User: How does this 71-residue minibinder sit on its target, a TldD/PmbA family protein from Myxococcota?

Target: MTIQDIQQALSDAGVEIYRTADRELQIAERVRLHIMDSGVRVALNGGLVVQFTARTQRSDAPSALAEDLFRRVREEVGEQAGRRGYQESHAEIVEVKDPVDDARVLDVWHEVTYRKPLAAVSDAVAEVRWALDLEKYVLP

Starting design: MSREEVRELVLEILGDGLPFAAGVKPGDYSEDEVFEVLEEIAEERGLSEEELDRLERYAYSKLEKLEEAAQ

Folding the sequences together gives this model.
């Protein structure tokens, strides 16, 4: 089983690929008229794995409530992902820096990554579609 | 808008600018032009693909919020 075999199975099912790396497929999502990196990955790393990253932005909340928003989203996504067999692999705070002035921080994101090992390539399509749809049902 | 004007718009979007308060409306620019300018900036500054991906996502999110607020 190769990354190309997995890519073919996803493409046959109508899943768009954003970027192909040596051991990783980066799944695309359509946002209005643009194709963007969804944050969903299918990888061969010690086995077949699907992962996705839930992103919460400090700019989406009043400044006094950002930490509470991060916690609530992490709890809600973690509960849904856990019921489906994912485990949280890591969480991080990401500073989005101004490309012209790297002393300036444009936003702060809280990214939590969830991973699920898959027994077969046939499971990948369902999991990718579930992960892409998850954002539509998670608060706020 | 000219390419120079679109570049200034992108820098305002990224830098807490208020382009819609200054009279720029959602129909005055193309999203394709915004993303092309972001790619130009990324090339000029030597940004990684990951850094560019984050900037594109940020800019898109910011534009959505500004357009909603302008209604």

Reply: Helix 3 supplies most contacts: its Arg54, Arg57 and Tyr58 lie against target strands bearing Val94, Val96, Leu106 and Trp109. Binder Leu14, Ile41 and Leu55 gather around the target's loop residue Pro99, while helix 2 also reaches target Arg32 and His34. Structures and outcomes alike are a model's predictions, with nothing measured in a lab.

User: Taking the best design so far as the parent sequence each time, what does Tyr58Phe do?

Reply: Predicted binding is about the same, so the parent sequence stays. Either ring rests on target Val96, Leu106 and Asp107, suggesting that the hydroxyl adds little here.

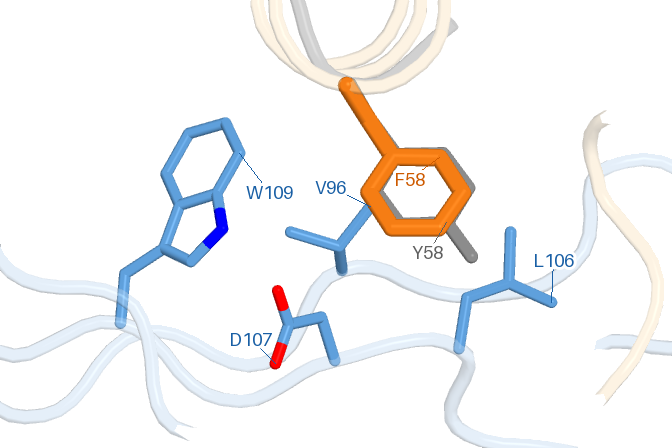
Tyr58Phe, with the old side chain gray, the new one orange, and target Val96, Leu106, Asp107 and Trp109 blue. Here and below, any dashes link polar atoms that lie close in one sampled model; some don't hold up in repeat predictions, and the text doesn't count them.

User: And Arg45Asn, in helix 2?

Reply: This mutant is more likely to bind, by the model, and becomes the parent sequence. Arginine touches target Val100 and hydrogen-bonds to the backbone there and at Pro99; asparagine simply nestles against Pro99. A compact residue may fit this loop better, though the contacts don't explain why that outweighs the lost bonds.

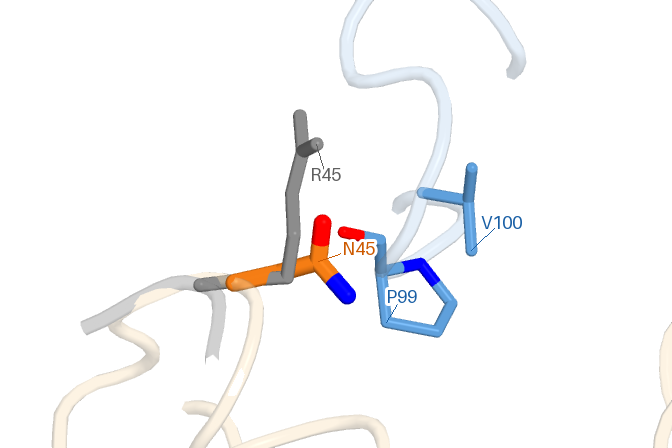
Arg45Asn beside target Pro99 and Val100.

User: What about Arg54Glu, in helix 3?

Reply: The model makes binding less likely. Arginine spans target Val94 and Trp109, whereas glutamate reaches only Trp109. Either the shorter reach or the reversed charge could be responsible.

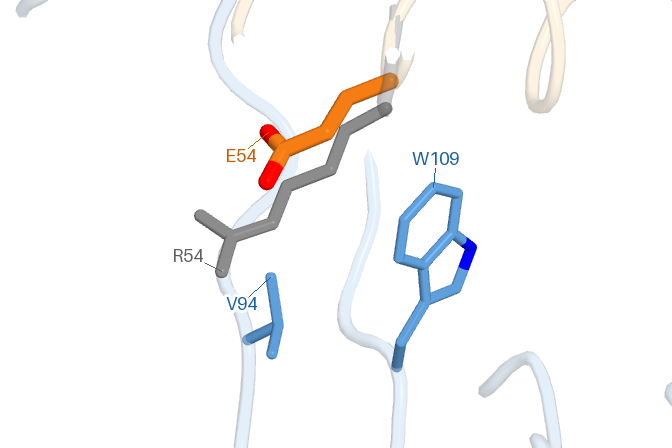
Arg54Glu with target Val94 and Trp109.

User: And Arg54Leu?

Reply: It too is predicted less likely to bind. Leucine keeps both target contacts, Val94 and Trp109, so hydrophobic packing alone seems insufficient. Arginine's positive charge may suit the tryptophan's electron-rich ring.

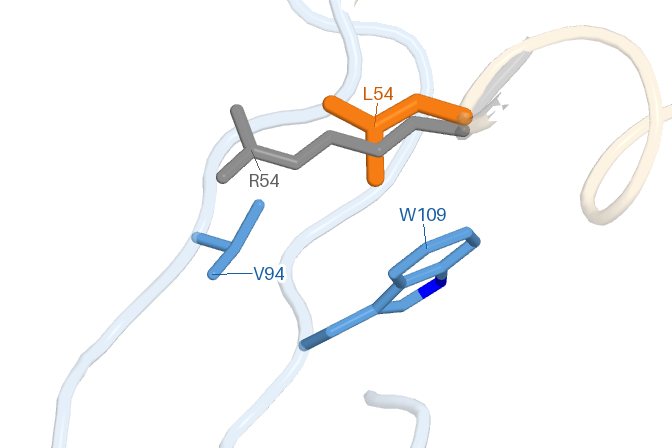
Arg54Leu beside target Val94 and Trp109.

User: How does Phe35Met fare, in helix 2?

Reply: The computed chance of binding hardly moves, and the mutation is not kept. Methionine takes over the ring's contact with target His34, so an aromatic residue appears unnecessary.

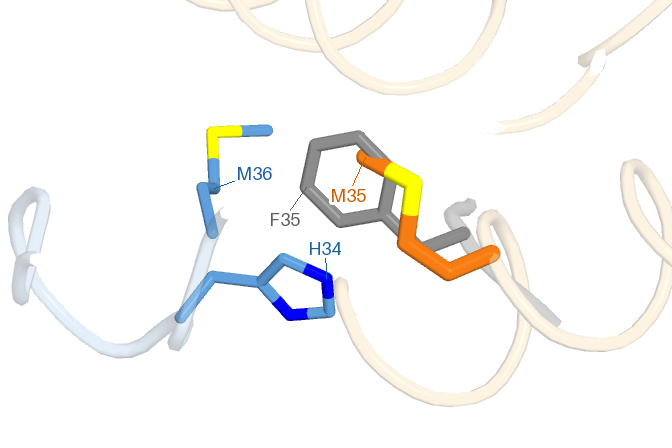
Phe35Met near target His34 and Met36.

User: What happens with Glu49Tyr, in helix 3?

Reply: The mutant is about as likely to bind, by the model, so glutamate stays. Its salt bridge to target Arg19 gives way to a glancing tyrosine contact, suggesting that this charge pair contributes little.

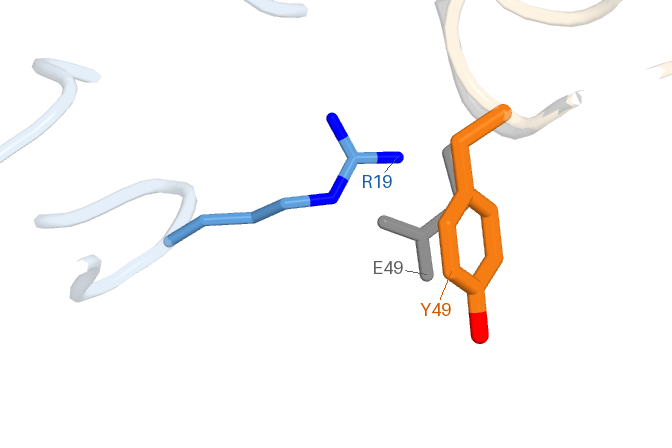
Glu49Tyr with target Arg19.

User: And Leu55Tyr, further along that helix?

Reply: Binding becomes far less likely in the prediction. Tyrosine retains leucine's contact with target Pro99 and adds packing and a backbone hydrogen bond at target Lys97. However, binder Arg54 loses target Val94, and binder Arg57 loses target Trp109. The bulky ring may push its neighbors out of place.

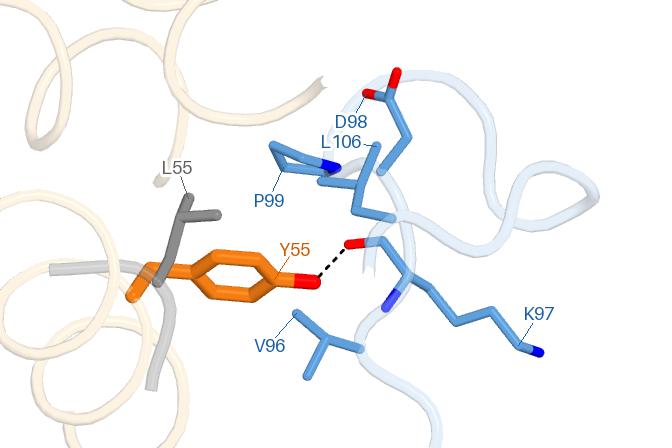
Leu55Tyr among target Val96, Lys97 and Pro99.

User: What does Phe35Arg do?

Reply: The model finds this mutant more likely to bind, and it becomes the parent sequence. Arginine still lies against target His34 and also hydrogen-bonds to the backbone of target Ile35. A long side chain with a polar tip can both pack and donate bonds, which may explain the gain.

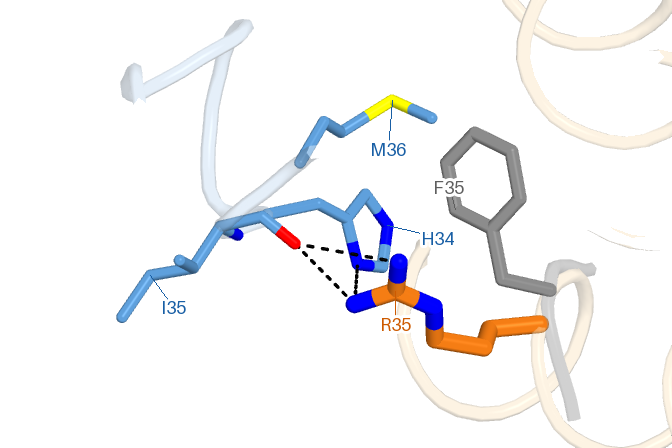
Phe35Arg beside target His34, Ile35 and Met36.

User: How about Glu51Arg, in helix 3?

Reply: It is far less likely to bind, by the model. Glutamate has no lasting target contact, while arginine bonds to the backbone of target Asp98 and pairs with target Asp102. Meanwhile, binder Arg35 loses its bond to target Ile35, and binder Arg57 its salt bridge to target Glu29. The new attractions may draw the binder away from more useful ones.

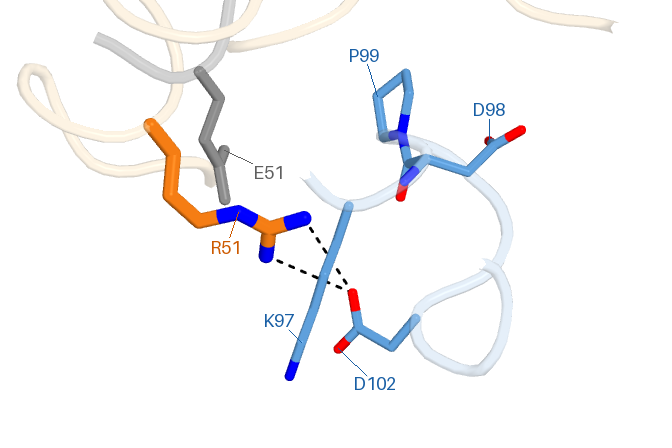
Glu51Arg near target Asp98 and Asp102.

User: And Arg54Ala?

Reply: The predicted chance of binding falls. Alanine touches target Trp109 but loses Val94. Like glutamate and leucine, it lacks arginine's combination of length and positive charge, which this site seems to prefer.

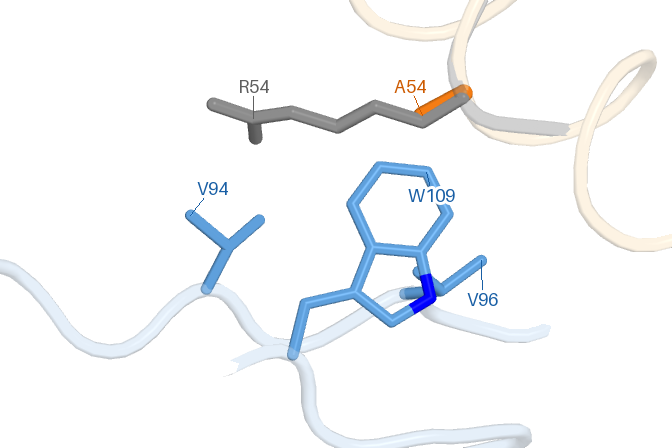
Arg54Ala with target Val94, Val96 and Trp109.

User: What about Glu31Tyr, in helix 2?

Reply: The model rates it less likely to bind. Glutamate forms a salt bridge with target Arg32 and touches Leu33 and His34; tyrosine keeps only His34. Losing the charge pair is a plausible cause.

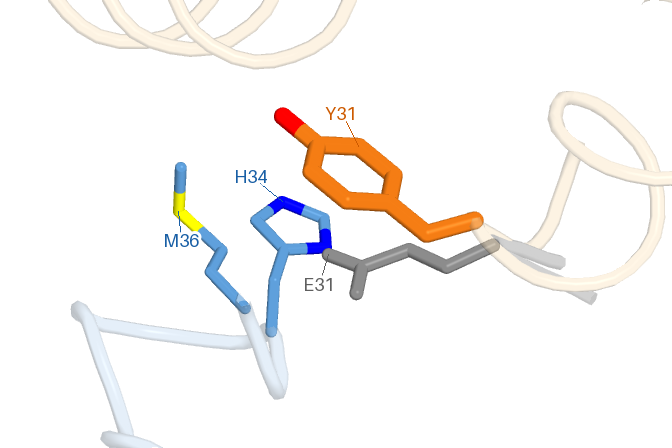
Glu31Tyr near target His34 and Met36, with the old binder overlaid on the new pose.

User: How does Tyr60Phe fare, in helix 3?

Reply: This mutant is predicted less likely to bind. Tyrosine rests against target His34 and Met36, whereas phenylalanine only grazes Met36. Binder Arg57 also loses its links to target Glu29 and Asp37. The hydroxyl may help position the ring, though it has no evident target partner in the parent sequence.

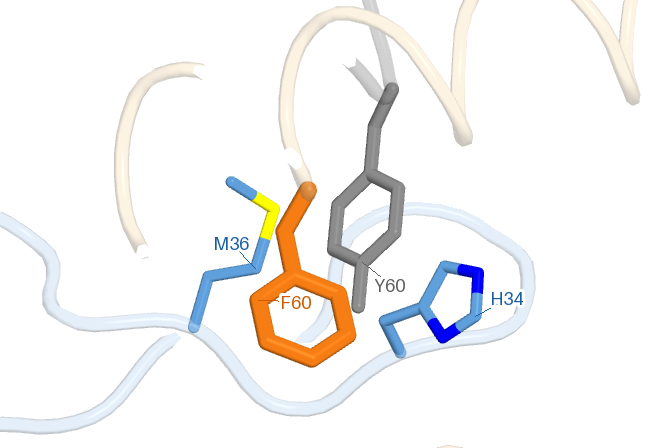
Tyr60Phe beside target His34 and Met36.

User: And Asp16Asn, in the loop after helix 1?

Reply: By the model, binding is far less likely. Aspartate makes a salt bridge with target Arg104, which asparagine scarcely reaches. Because the two side chains are similar in size, the lost charge is the likely reason.

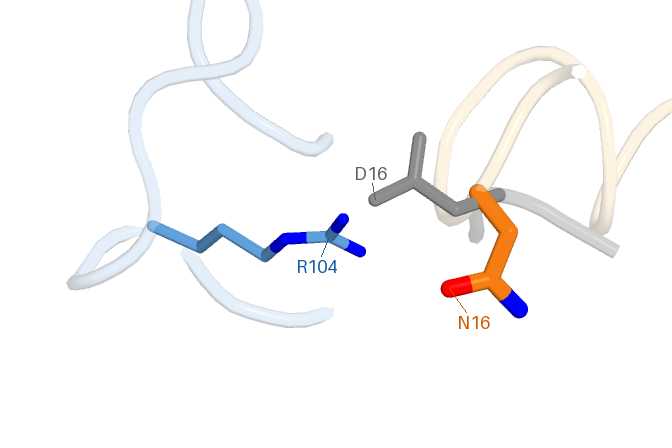
Asp16Asn with target Arg104.

User: What does Glu31Trp do?

Reply: It lowers the computed likelihood of binding. Tryptophan hydrogen-bonds to target His34 and lies against it and Met36, but gives up the salt bridge to target Arg32. As with tyrosine, an aromatic surface seems a poor substitute for negative charge.

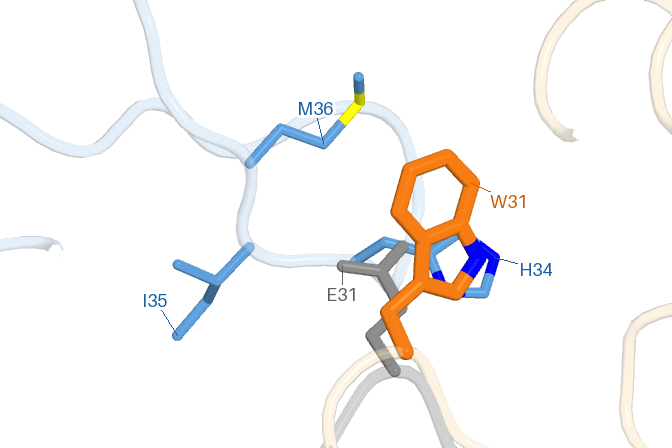
Glu31Trp near target His34 and Met36, with the old binder superimposed on the new pose.

User: And Tyr58Met?

Reply: The mutant is far less likely to bind, according to the model. Methionine leaves target Val96, Leu106 and Asp107 for target Gln57, the binder shifts, and binder Leu14 comes off target Pro99. Since phenylalanine is tolerated, a broad, rigid ring probably anchors this region.

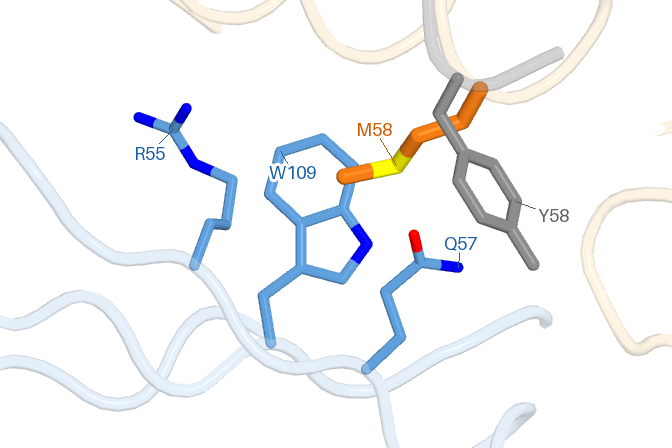
Tyr58Met with target Arg55, Gln57 and Trp109, the old binder overlaid on the new pose.

User: How about Leu55Val?

Reply: The model makes binding less likely. Both residues touch target Pro99, so the contacts offer no clear explanation. Valine is shorter and less comfortable in helices; together with the tyrosine result, this suggests leucine's size and shape suit the site.

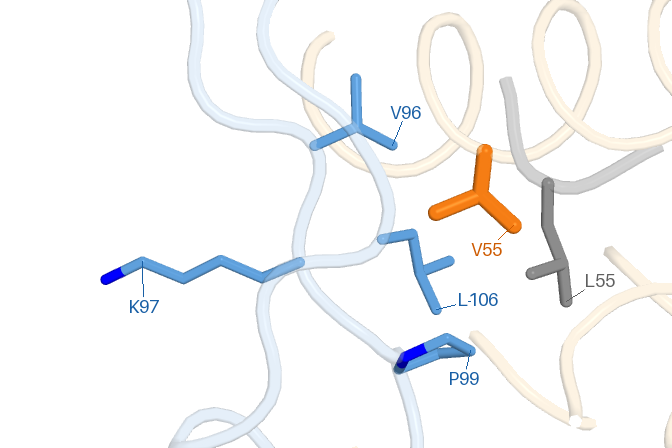
Leu55Val among target Val96, Pro99 and Leu106.

User: What happens with Arg57Asn, in helix 3?

Reply: It is predicted less likely to bind. Asparagine keeps the contact with target Trp109 and the bond to target Asp37's backbone, and replaces a like-charge encounter with target Arg55 by a hydrogen bond. Yet it loses the salt bridge to target Glu29 and the packing against Met36, which apparently matter more.

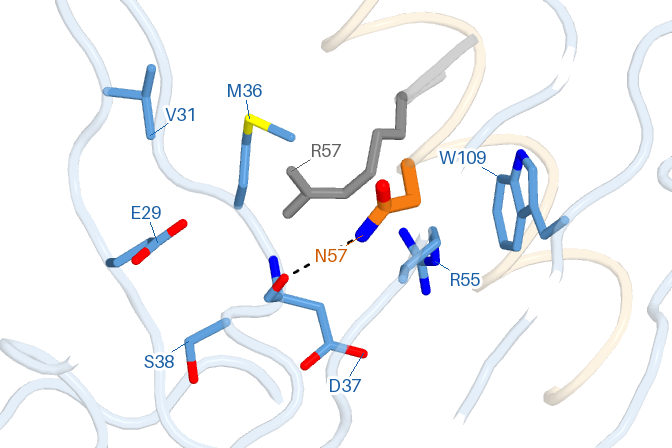
Arg57Asn among target Glu29, Met36, Asp37, Arg55 and Trp109.

User: And Gly15Arg, in helix 1?

Reply: This mutant is more likely to bind, by the model, and is carried forward. Glycine only brushes target Arg104; arginine lies against it, despite their like charges, and forms a salt bridge with target Asp98. Binder Leu14 and Tyr58 also gain interactions with target Leu106. These gains seem to outweigh losing the links from binder Asp16 to target Arg104 and from binder Arg35 to target Ile35.

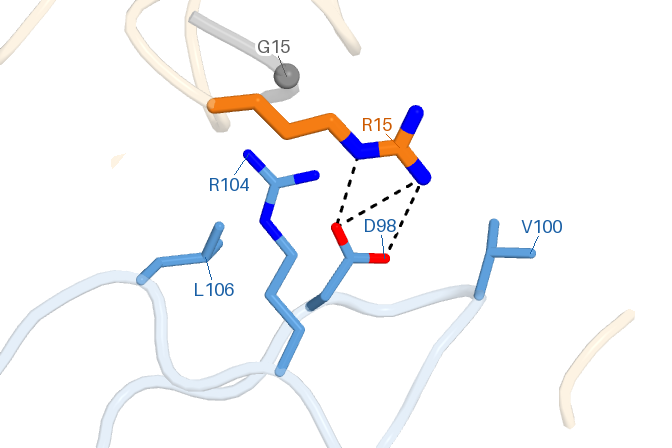
Gly15Arg beside target Asp98, Arg104 and Leu106.

User: Which design is best overall?

Reply: The one combining Arg45Asn, Phe35Arg and Gly15Arg. It is predicted far more likely to bind than the starting design, and the model is confident about its interface.

Final design: MSREEVRELVLEILRDGLPFAAGVKPGDYSEDEVREVLEEIAEENGLSEEELDRLERYAYSKLEKLEEAAQ

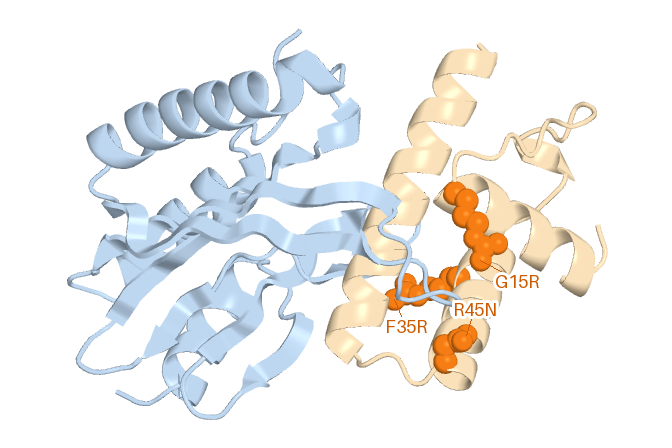
The final complex, with the target pale blue, the binder pale orange and the mutated side chains as orange spheres.

User: What does this target want from a binder?

Reply: The predictions favor an interface built on binder helix 3: an aromatic ring at 58 over target Val96 and Leu106, leucine at 55 against target Pro99, and tyrosine at 60 by target His34 and Met36. They prefer arginine at both 54 and 57, beside target Trp109, with the latter reaching target Glu29.

Around that core, they favor binder Glu31 for target Arg32, binder Arg35 for target His34, binder Asn45 for target Pro99, and binder Arg15 for target Asp98. Aspartate is preferred to asparagine at binder position 16, though its salt bridge disappears once Arg15 is present. Position 49 looks more tolerant.

They disfavor removing the binder's ring at 58 or hydroxyl at 60, resizing 55, shortening the arginines at 54 and 57, placing aromatics at 31, and introducing arginine at 51. A new contact can be a poor trade when established ones are lost with it.